Designing a minibinder for phosphopantetheine adenylyltransferase

The surface covered by this binder on phosphopantetheine adenylyltransferase, an enzyme of coenzyme A biosynthesis, combined a largely nonpolar helical patch with strands and loops that exposed backbone and charged groups. All structures here were computed, so every effect on binding is a prediction rather than a measurement.

Target sequence: MRRAVCPGSFDPLHKGHVEVIARAANLFEEVVVAVSANPAKTYRFSVDERIAMIEATVSSLAGVAVRPMGPGLLAEFCRQIGADAIVKGLRGGADLEFEAPMAAMNRHLTGVETVYLPADARYTHVSSSLIKEVHGLGGDVAEFVPAAVLRGLDGGA

Starting binder, 66 residues: SLKEILKFLSKEFLKGFSKEELLKVLYLVEQYYIDDDDDDDDYEIFKKIIRAVFELLMDNDDDDDS

The two are predicted to dock like this:
């Protein structure tokens, strides 16, 4: 059948990400969650920690694997693993204006297509940066993150 | 900073870049495409850079086939 890639830093994973991954798993036979591992960037969680949080969260979803994405272009990663599509959540029209040039570039580079799933309204305002900021100020983020992520955020305190 | 360097990358400036260099620029801005930290002002800058790189790579590929 077909394989999709859901890319991201997932630093940390939040319920908006999980919702998109779960919908992708309903549409494709296999989903690879590709975790950015750029050594030039600073992450709150190590790549191994992020992979572990994602694996713990998606373990119940059939056909979902989690892999680090090394340095290099996303389109080339997709080609190397034989992925048919990139799947991303779309939170609004401004996202599409940013996404469309990159989707066209990725198709030009390797032929990989990009599929957009409209984001669930519950999570359109959620981002990994906001979660880290609110949690760092003592705010309750449990509603927006999986349990494995909440434990990681609390354990780092 | 990387963002400040990227702000000076116009299409005219990028015309002097090789295909390899253009792909490196794409790699650098792709990191903001992958992250879900969508802070606002950077989108317009990176959208311009991605579009310029795409146009230049399309021109080079077409011309080099002749």
């Amino acid at each position: 059948m077909r394989r999709a890639v859901c890319p991201g830093s997932f630093d940390p994973l939040h319920k908006g990400h999980v919702e998109v991954i779960a919908r992708a798993a309903n549409l494709f036979e296999e989903v690879v969650v590709a975790v950015s591992a750029n050594p030039a960037k600073t992450y709150r969680f190590s790549v191994d920690e992020r992979i572990a949080m994602i694996e713990a969260t998606v373990s119940s979803l059939a056909g979902v694997a989690v892999r680090p994405m090394g340095p290099g272009l996303l389109a080339e990663f997709c080609r190397q693993i034989g992925a048919d599509a990139i799947v991303k959540g779309l939170r609004g029209g401004a996202d599409l204006e940013f996404e469309a040039p990159m989707a066209a570039m990725n198709r030009h580079l390797t032929g990989v297509e990009t599929v957009y799933l409209p984001a669930d309204a519950r999570y359109t305002h959620v981002s990994s940066s906001l979660i880290k900021e609110v949690h760092g100020l003592g705010g309750d983020v449990a509603e927006f993150v999986p349990a494995a992520v909440l434990r990681g955020l609390d354990g780092g305190a | 900073s990387l963002k400040e360097i990227l702000k000076f990358l116009s299409k005219e400036f990028l015309k002097g870049f090789s295909k390899e260099e253009l792909l490196k620029v794409l790699y650098l801005v792709e990191q903001y495409y992958i992250d879900d930290d969508d802070d606002d002002d950077d989108y317009e800058i990176f959208k311009k850079i991605i579009r310029a790189v795409f146009e230049l790579l399309m021109d080079n590929d077409d011309d080099d086939d002749s």

The binder met the target mainly through its third and fourth helices and the acidic loop between them. Each variant was made from, and compared with, the best design so far, called the incumbent. Mutations always refer to the binder.

The first variant combined I34K and D35E. At the end of the third helix, I34 had rested against target G8, while loop residue D35 had formed a hydrogen bond to target S9 and a salt bridge with target K41. The pair was predicted to destabilize the complex greatly, and no reliable binding arrangement emerged. A charge in place of a nonpolar contact may have been costly, as may the longer reach of glutamate.

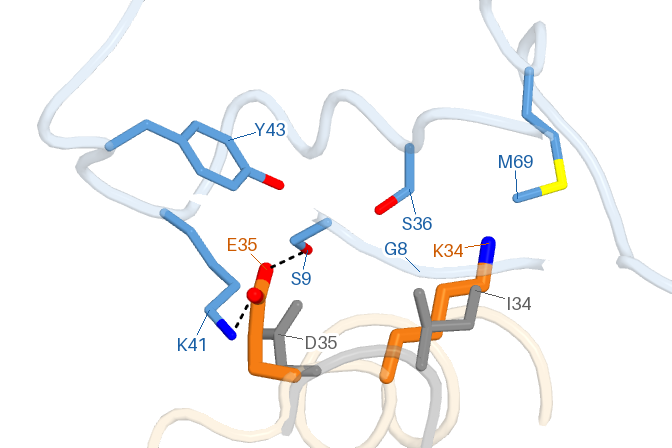
I34K and D35E near target G8, S9 and K41, with old side chains in gray, new ones in orange and target residues in blue. Each close-up shows one of several predicted models, with close polar atoms joined by dashes; the discussion ignores those that don't recur across predictions.

Next came Q31L and D61S. Q31, in the third helix, had hydrogen-bonded to target N38, and D61, in the fourth, to target H108. The prediction was a less stable complex. L31 lay against target N38 and K41 and bonded to the latter through its backbone, but S61 found no lasting partner. Binder Y33 also lost its backbone bond to target K88, so forfeited hydrogen bonds plausibly outweighed the new contacts.

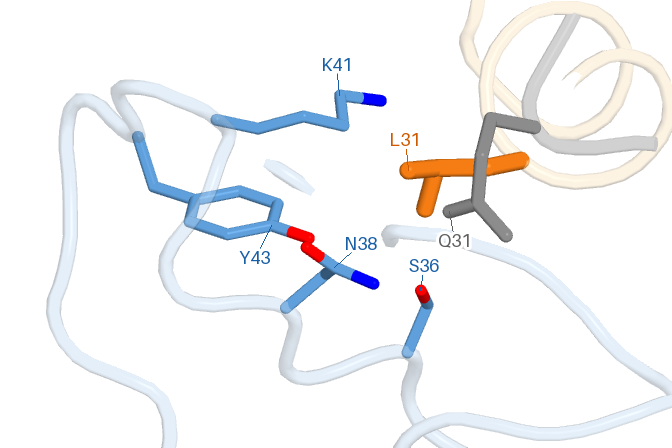
Q31L beside target S36, N38 and K41.

Y33H and D37V altered the third helix and the loop. Y33 had touched target K88, F98, E99 and M102, and D37 had hydrogen-bonded to target S129. These mutations were predicted to destabilize the complex. The binder could not be placed with confidence, although a smaller ring and the removal of a hydrogen-bonding side chain were both possible causes.

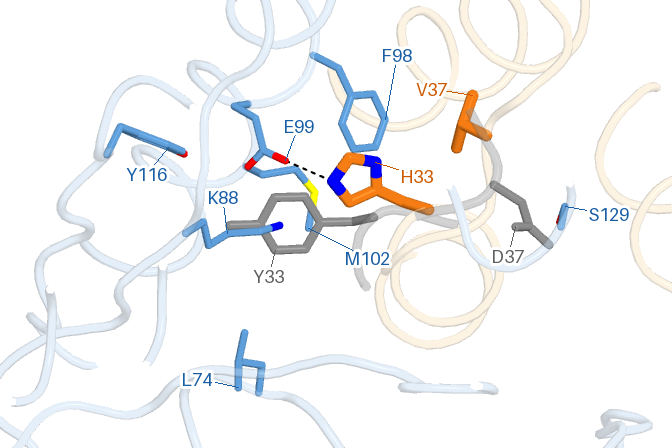
Y33H and D37V with target K88, F98, E99, M102 and S129.

E30I was paired with F54V. E30, in the third helix, had contacted target L73, L74 and M102 and accepted a hydrogen bond from the L74 backbone. F54, in the fourth, had covered target A104 and M105. A large destabilization was predicted, with no dependable pose. Isoleucine's side chain cannot accept that bond, and valine reaches less far than phenylalanine, so either could have been responsible.

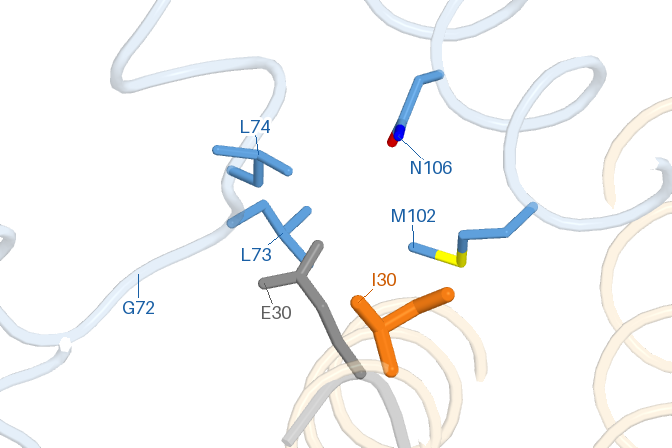
E30I near target G72, L73, L74 and M102, with the variant superimposed on the earlier design's pose.

L26N and Y32A both lay in the third helix, where L26 had nestled among target L73, M102 and M105 and Y32 had lacked a consistent partner. The modelled complex was strongly destabilized, and its geometry was uncertain. Placing a polar amide among three nonpolar side chains was the likelier cause, though it was not tested alone.

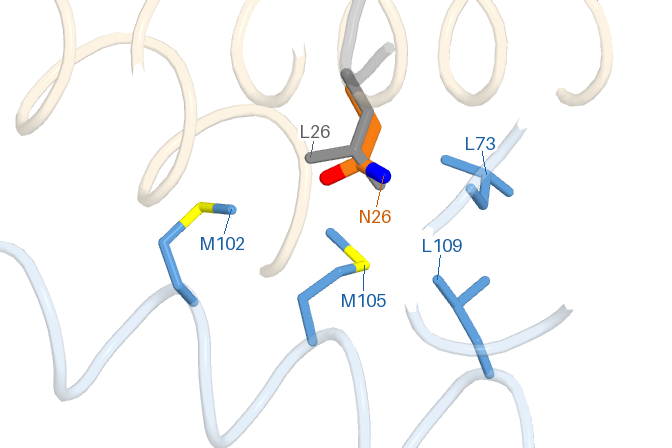
L26N facing target L73, M102 and M105.

Y32W enlarged the same unengaged residue, while Y43E removed a fourth-helix ring that had leaned on target F98. Together they were predicted to stabilize the complex, and this variant became the incumbent. W32 reached target A40, whereas E43 made no persistent contact, and binder E30 and D37 each lost some interactions. The broad indole may have gained more than was given up, but the two mutations were not separated.

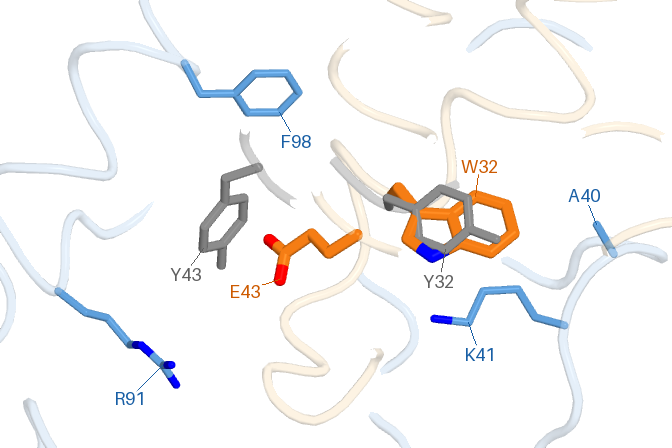
Y32W and Y43E with target A40, K41, R91 and F98.

On this new background, D37L changed a loop residue that now only grazed target S129, and K47R changed a fourth-helix residue lying against target F98. The computed result was a much less stable complex. Both new side chains touched F98, but binder Y27 lost target P71 and binder Y33 lost its bond to target K88. Leucine may have drawn the loop toward a nonpolar partner at the expense of other contacts.

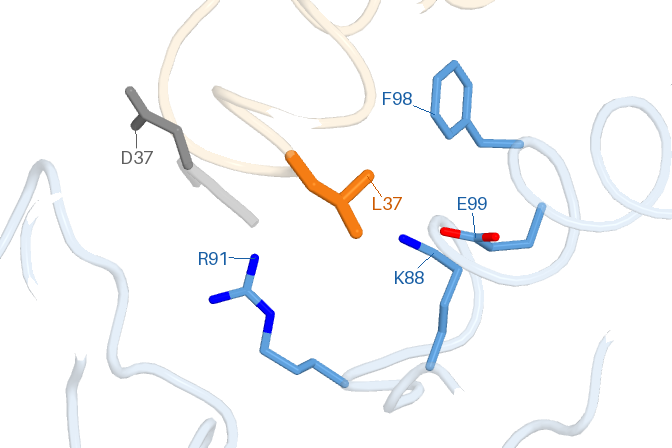
D37L near target K88, R91, F98 and E99, with the old binder superimposed on the new pose.

Another variant joined L28N to F54Y. L28, in the third helix, had only brushed target N38, P39 and A40, while F54 had sat on target A104 and M105. This combination was predicted to destabilize the complex severely and gave no trustworthy arrangement. The added hydroxyl may have suited the nonpolar patch poorly, or asparagine may have weakened its helix.

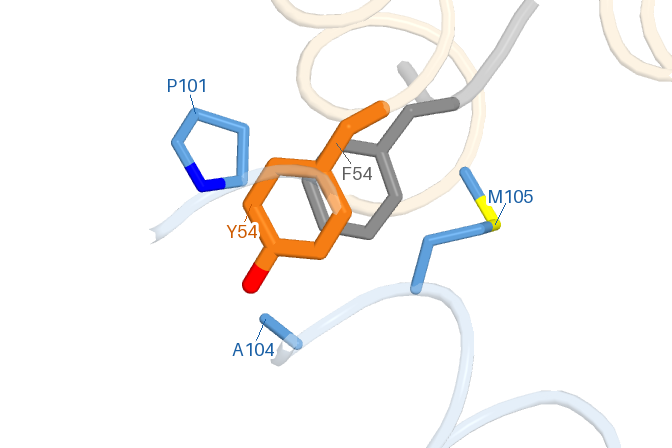
F54Y beside target P101, A104 and M105.

Y33R replaced the ring that had contacted target K88, F98, E99 and M102, and D36E lengthened a loop residue with no regular partner in the incumbent. Predicted stability fell sharply. No convincing pose was available to inspect, but arginine would have exchanged an aromatic surface for a positive charge near target K88.

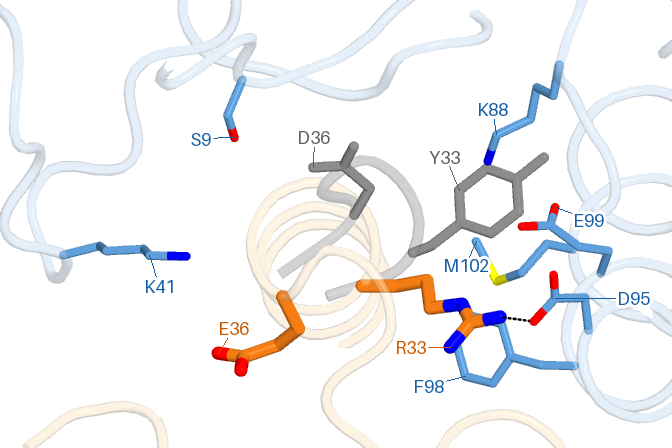
Y33R and D36E with target S9, K41, K88, F98, E99 and M102.

Y27W was tried with I50P. Y27, in the third helix, had lain over target P71 and G72 and bonded through its backbone to target N38. I50 had met target F98 and M102. The mutations were predicted to destabilize the complex greatly, leaving the binder's position unresolved. Proline lacks the amide hydrogen needed within a helix and probably disrupted the fourth, so little could be inferred about tryptophan.

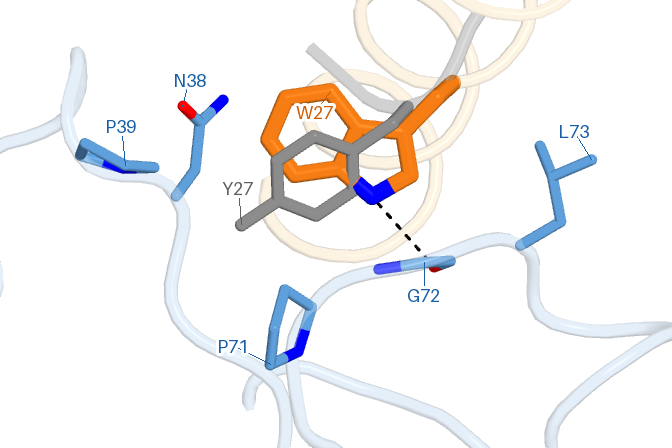
Y27W near target N38, P39, P71 and G72.

Y33M and F54L exchanged two rings for nonaromatic side chains, the first at target K88, F98, E99 and M102 and the second at target A104 and M105. A far less stable complex was predicted. L54 kept both partners and added target H108, whereas M33 held only F98 and M102. Losing K88, including the backbone bond, and E99 offered the most visible explanation.

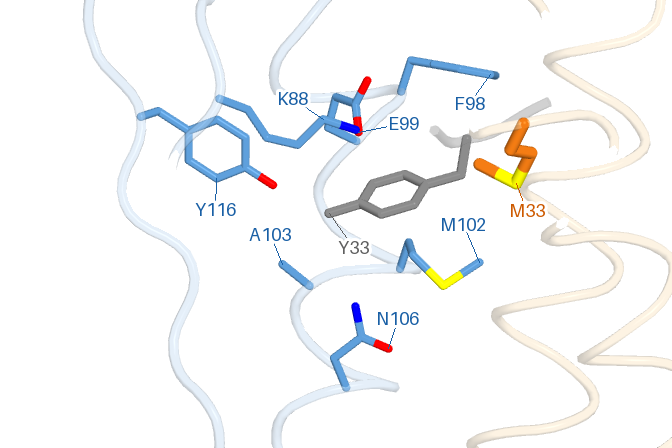
Y33M among target K88, F98, E99 and M102.

E30N shortened the residue that had touched target L73 and bonded to the target's L74 backbone. Its companion, D39Y, altered a loop residue in faint contact with target S129 and L130. The pair was predicted to be strongly destabilizing. N30 bonded to the backbones of target G72 and L74, and Y39 engaged target D95, F98 and E99. However, the binder shifted, breaking its Y33 bond to target K88 and its D35 salt bridge with target K41. The local gains apparently cost the wider fit.

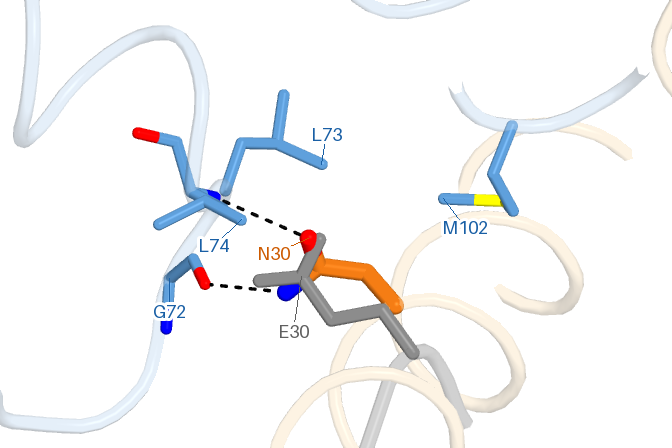
E30N beside target G72, L73 and L74.

E30Q revisited that position, together with Q31I. In the incumbent, Q31 had hydrogen-bonded to target S36 and touched target N38 and K41. This variant was predicted to stabilize the complex, and both mutations were carried forward. Q30 bonded to the backbones of target G72 and L74, while I31 retained the N38 and K41 contacts. An amide can donate as well as accept hydrogen bonds, and glutamine, unlike asparagine, preserves the length of glutamate. That may explain the gain, although I31 could also have contributed.

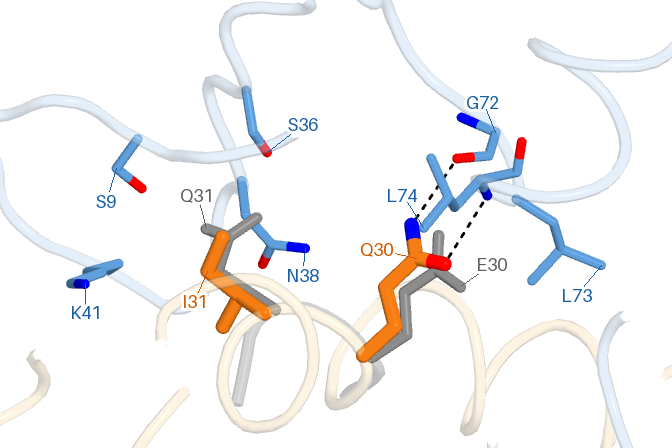
E30Q and Q31I with target S36, N38, K41, G72, L73 and L74.

K3N and L26F followed. K3, in the first helix, had skimmed target A40, and L26 had contacted target L73 and M102. The complex was predicted to lose much of its stability. F26 additionally reached target M105 and L109, but binder L2 and Y27 both lost target P39, and Y27 lost its bond to target N38. The bulkier ring may have levered the binder away from that loop.

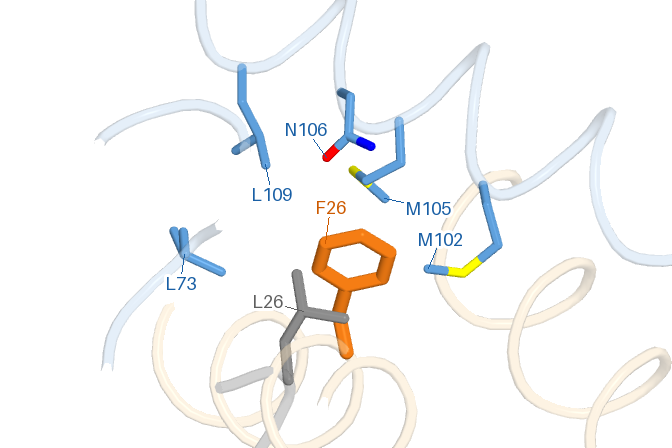
L26F facing target L73, M102, M105 and L109.

I31Q restored the original residue where isoleucine had met target N38 and K41, and Y33M again replaced the tyrosine at target K88, F98, E99 and M102. The predicted destabilization was large. Q31 touched N38 and bonded to the backbone of target A37, while M33 again lacked K88 and E99. The same loss beside two different companion mutations strengthened the case for tyrosine without isolating its effect.

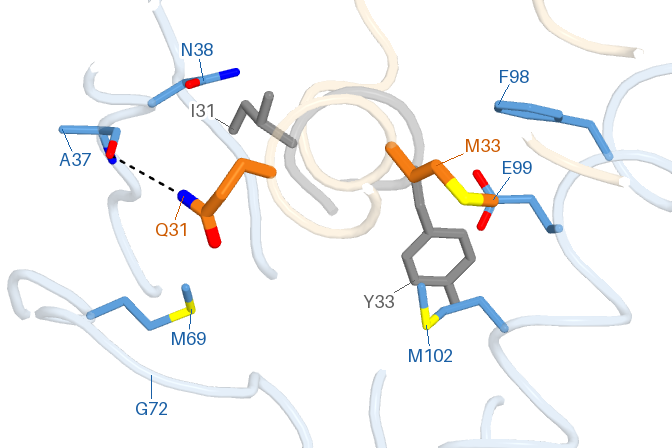
I31Q and Y33M with target A37, N38, F98, E99 and M102.

L2F and Y27F changed two residues that had shared target P39, with Y27 also engaging target N38, P71 and G72. They were predicted to destabilize the complex greatly. F2, in the first helix, touched target A40 instead, and F27 kept only P71 and G72. A looser hold on the target's N38 and P39 loop was a likely cause, though the missing hydroxyl did not directly explain the loss of a backbone bond.

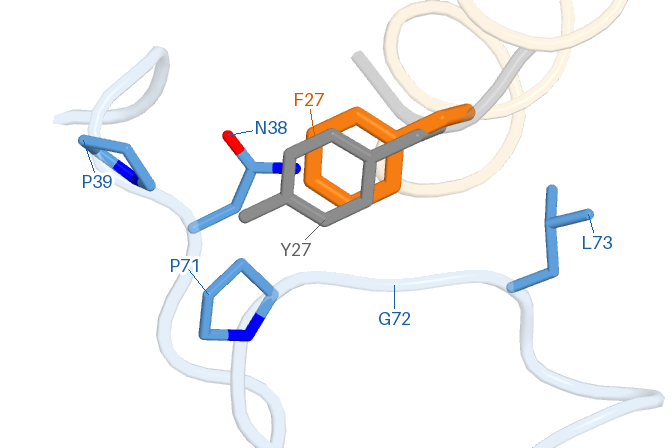
Y27F near target N38, P39, P71 and G72.

D40P and K47A both fell in the fourth helix. D40, at its start, had made no sustained target contact, and K47 had rested on target F98. The modelled complex was stabilized, making this variant the incumbent. P40 remained unengaged and A47 still touched F98. Elsewhere, binder L26 regained target M105, while binder Y33 and I50 lost F98. These contacts did not clearly explain the result. Proline suits the start of a helix and alanine its interior, so the binder's own shape may have benefited.

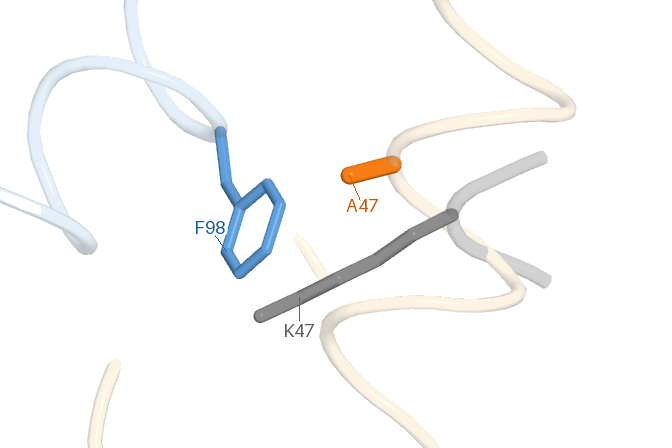
K47A beside target F98.

Y27H and I50Y replaced the tyrosine at target N38, P39, P71 and G72 and the isoleucine at target M102. A steep loss of stability was predicted, and no well-defined pose resulted. Histidine may have covered the target's loops less well, or tyrosine may have crowded M102.

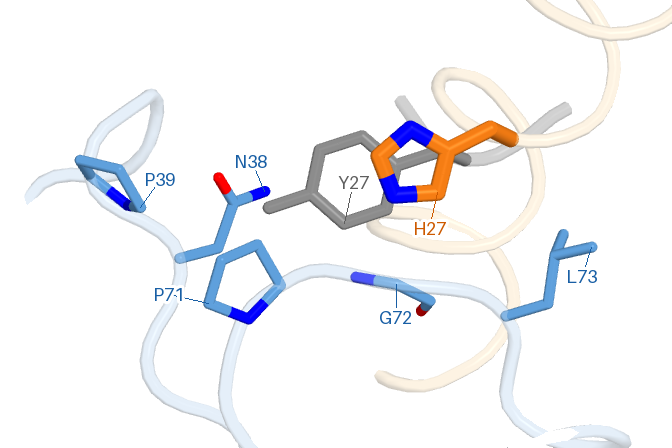
Y27H near target N38, P39, P71 and G72.

The best design overall therefore carried E30Q, Q31I, Y32W, D40P, Y43E and K47A. Its interface was modelled with confidence, and its complex was predicted to be far more stable than the starting one.

Final binder: SLKEILKFLSKEFLKGFSKEELLKVLYLVQIWYIDDDDDPDDEEIFAKIIRAVFELLMDNDDDDDS

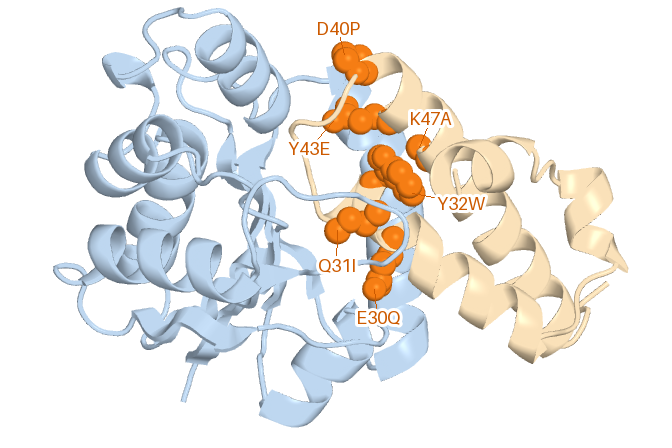
The whole final complex, with the target in pale blue, the binder in pale orange and side chains that differ from the start as orange spheres.

Because mutations came in pairs, preferences at single positions remained inferences. In the binder's third helix, the predictions favored a medium-sized nonpolar residue at 26 against target L73, M102 and M105, tyrosines at 27 and 33, and glutamine at 30 to bond with the backbone of target G72 and L74. Isoleucine at 31 and tryptophan at 32 suited the target loop from N38 to K41, followed by a nonpolar residue at 34 beside target G8 and aspartate at 35 between target S9 and K41. In the fourth helix, they favored proline at 40 and alanine at 47, with isoleucine at 50 and phenylalanine at 54 covering the target's nonpolar helical patch. They disfavored variants that put polar or charged groups at nonpolar contacts, added bulk at 26 or 50, placed proline in mid-helix, made loop position 37 nonpolar, or gained contacts while giving up the backbone bonds to target N38 or K88.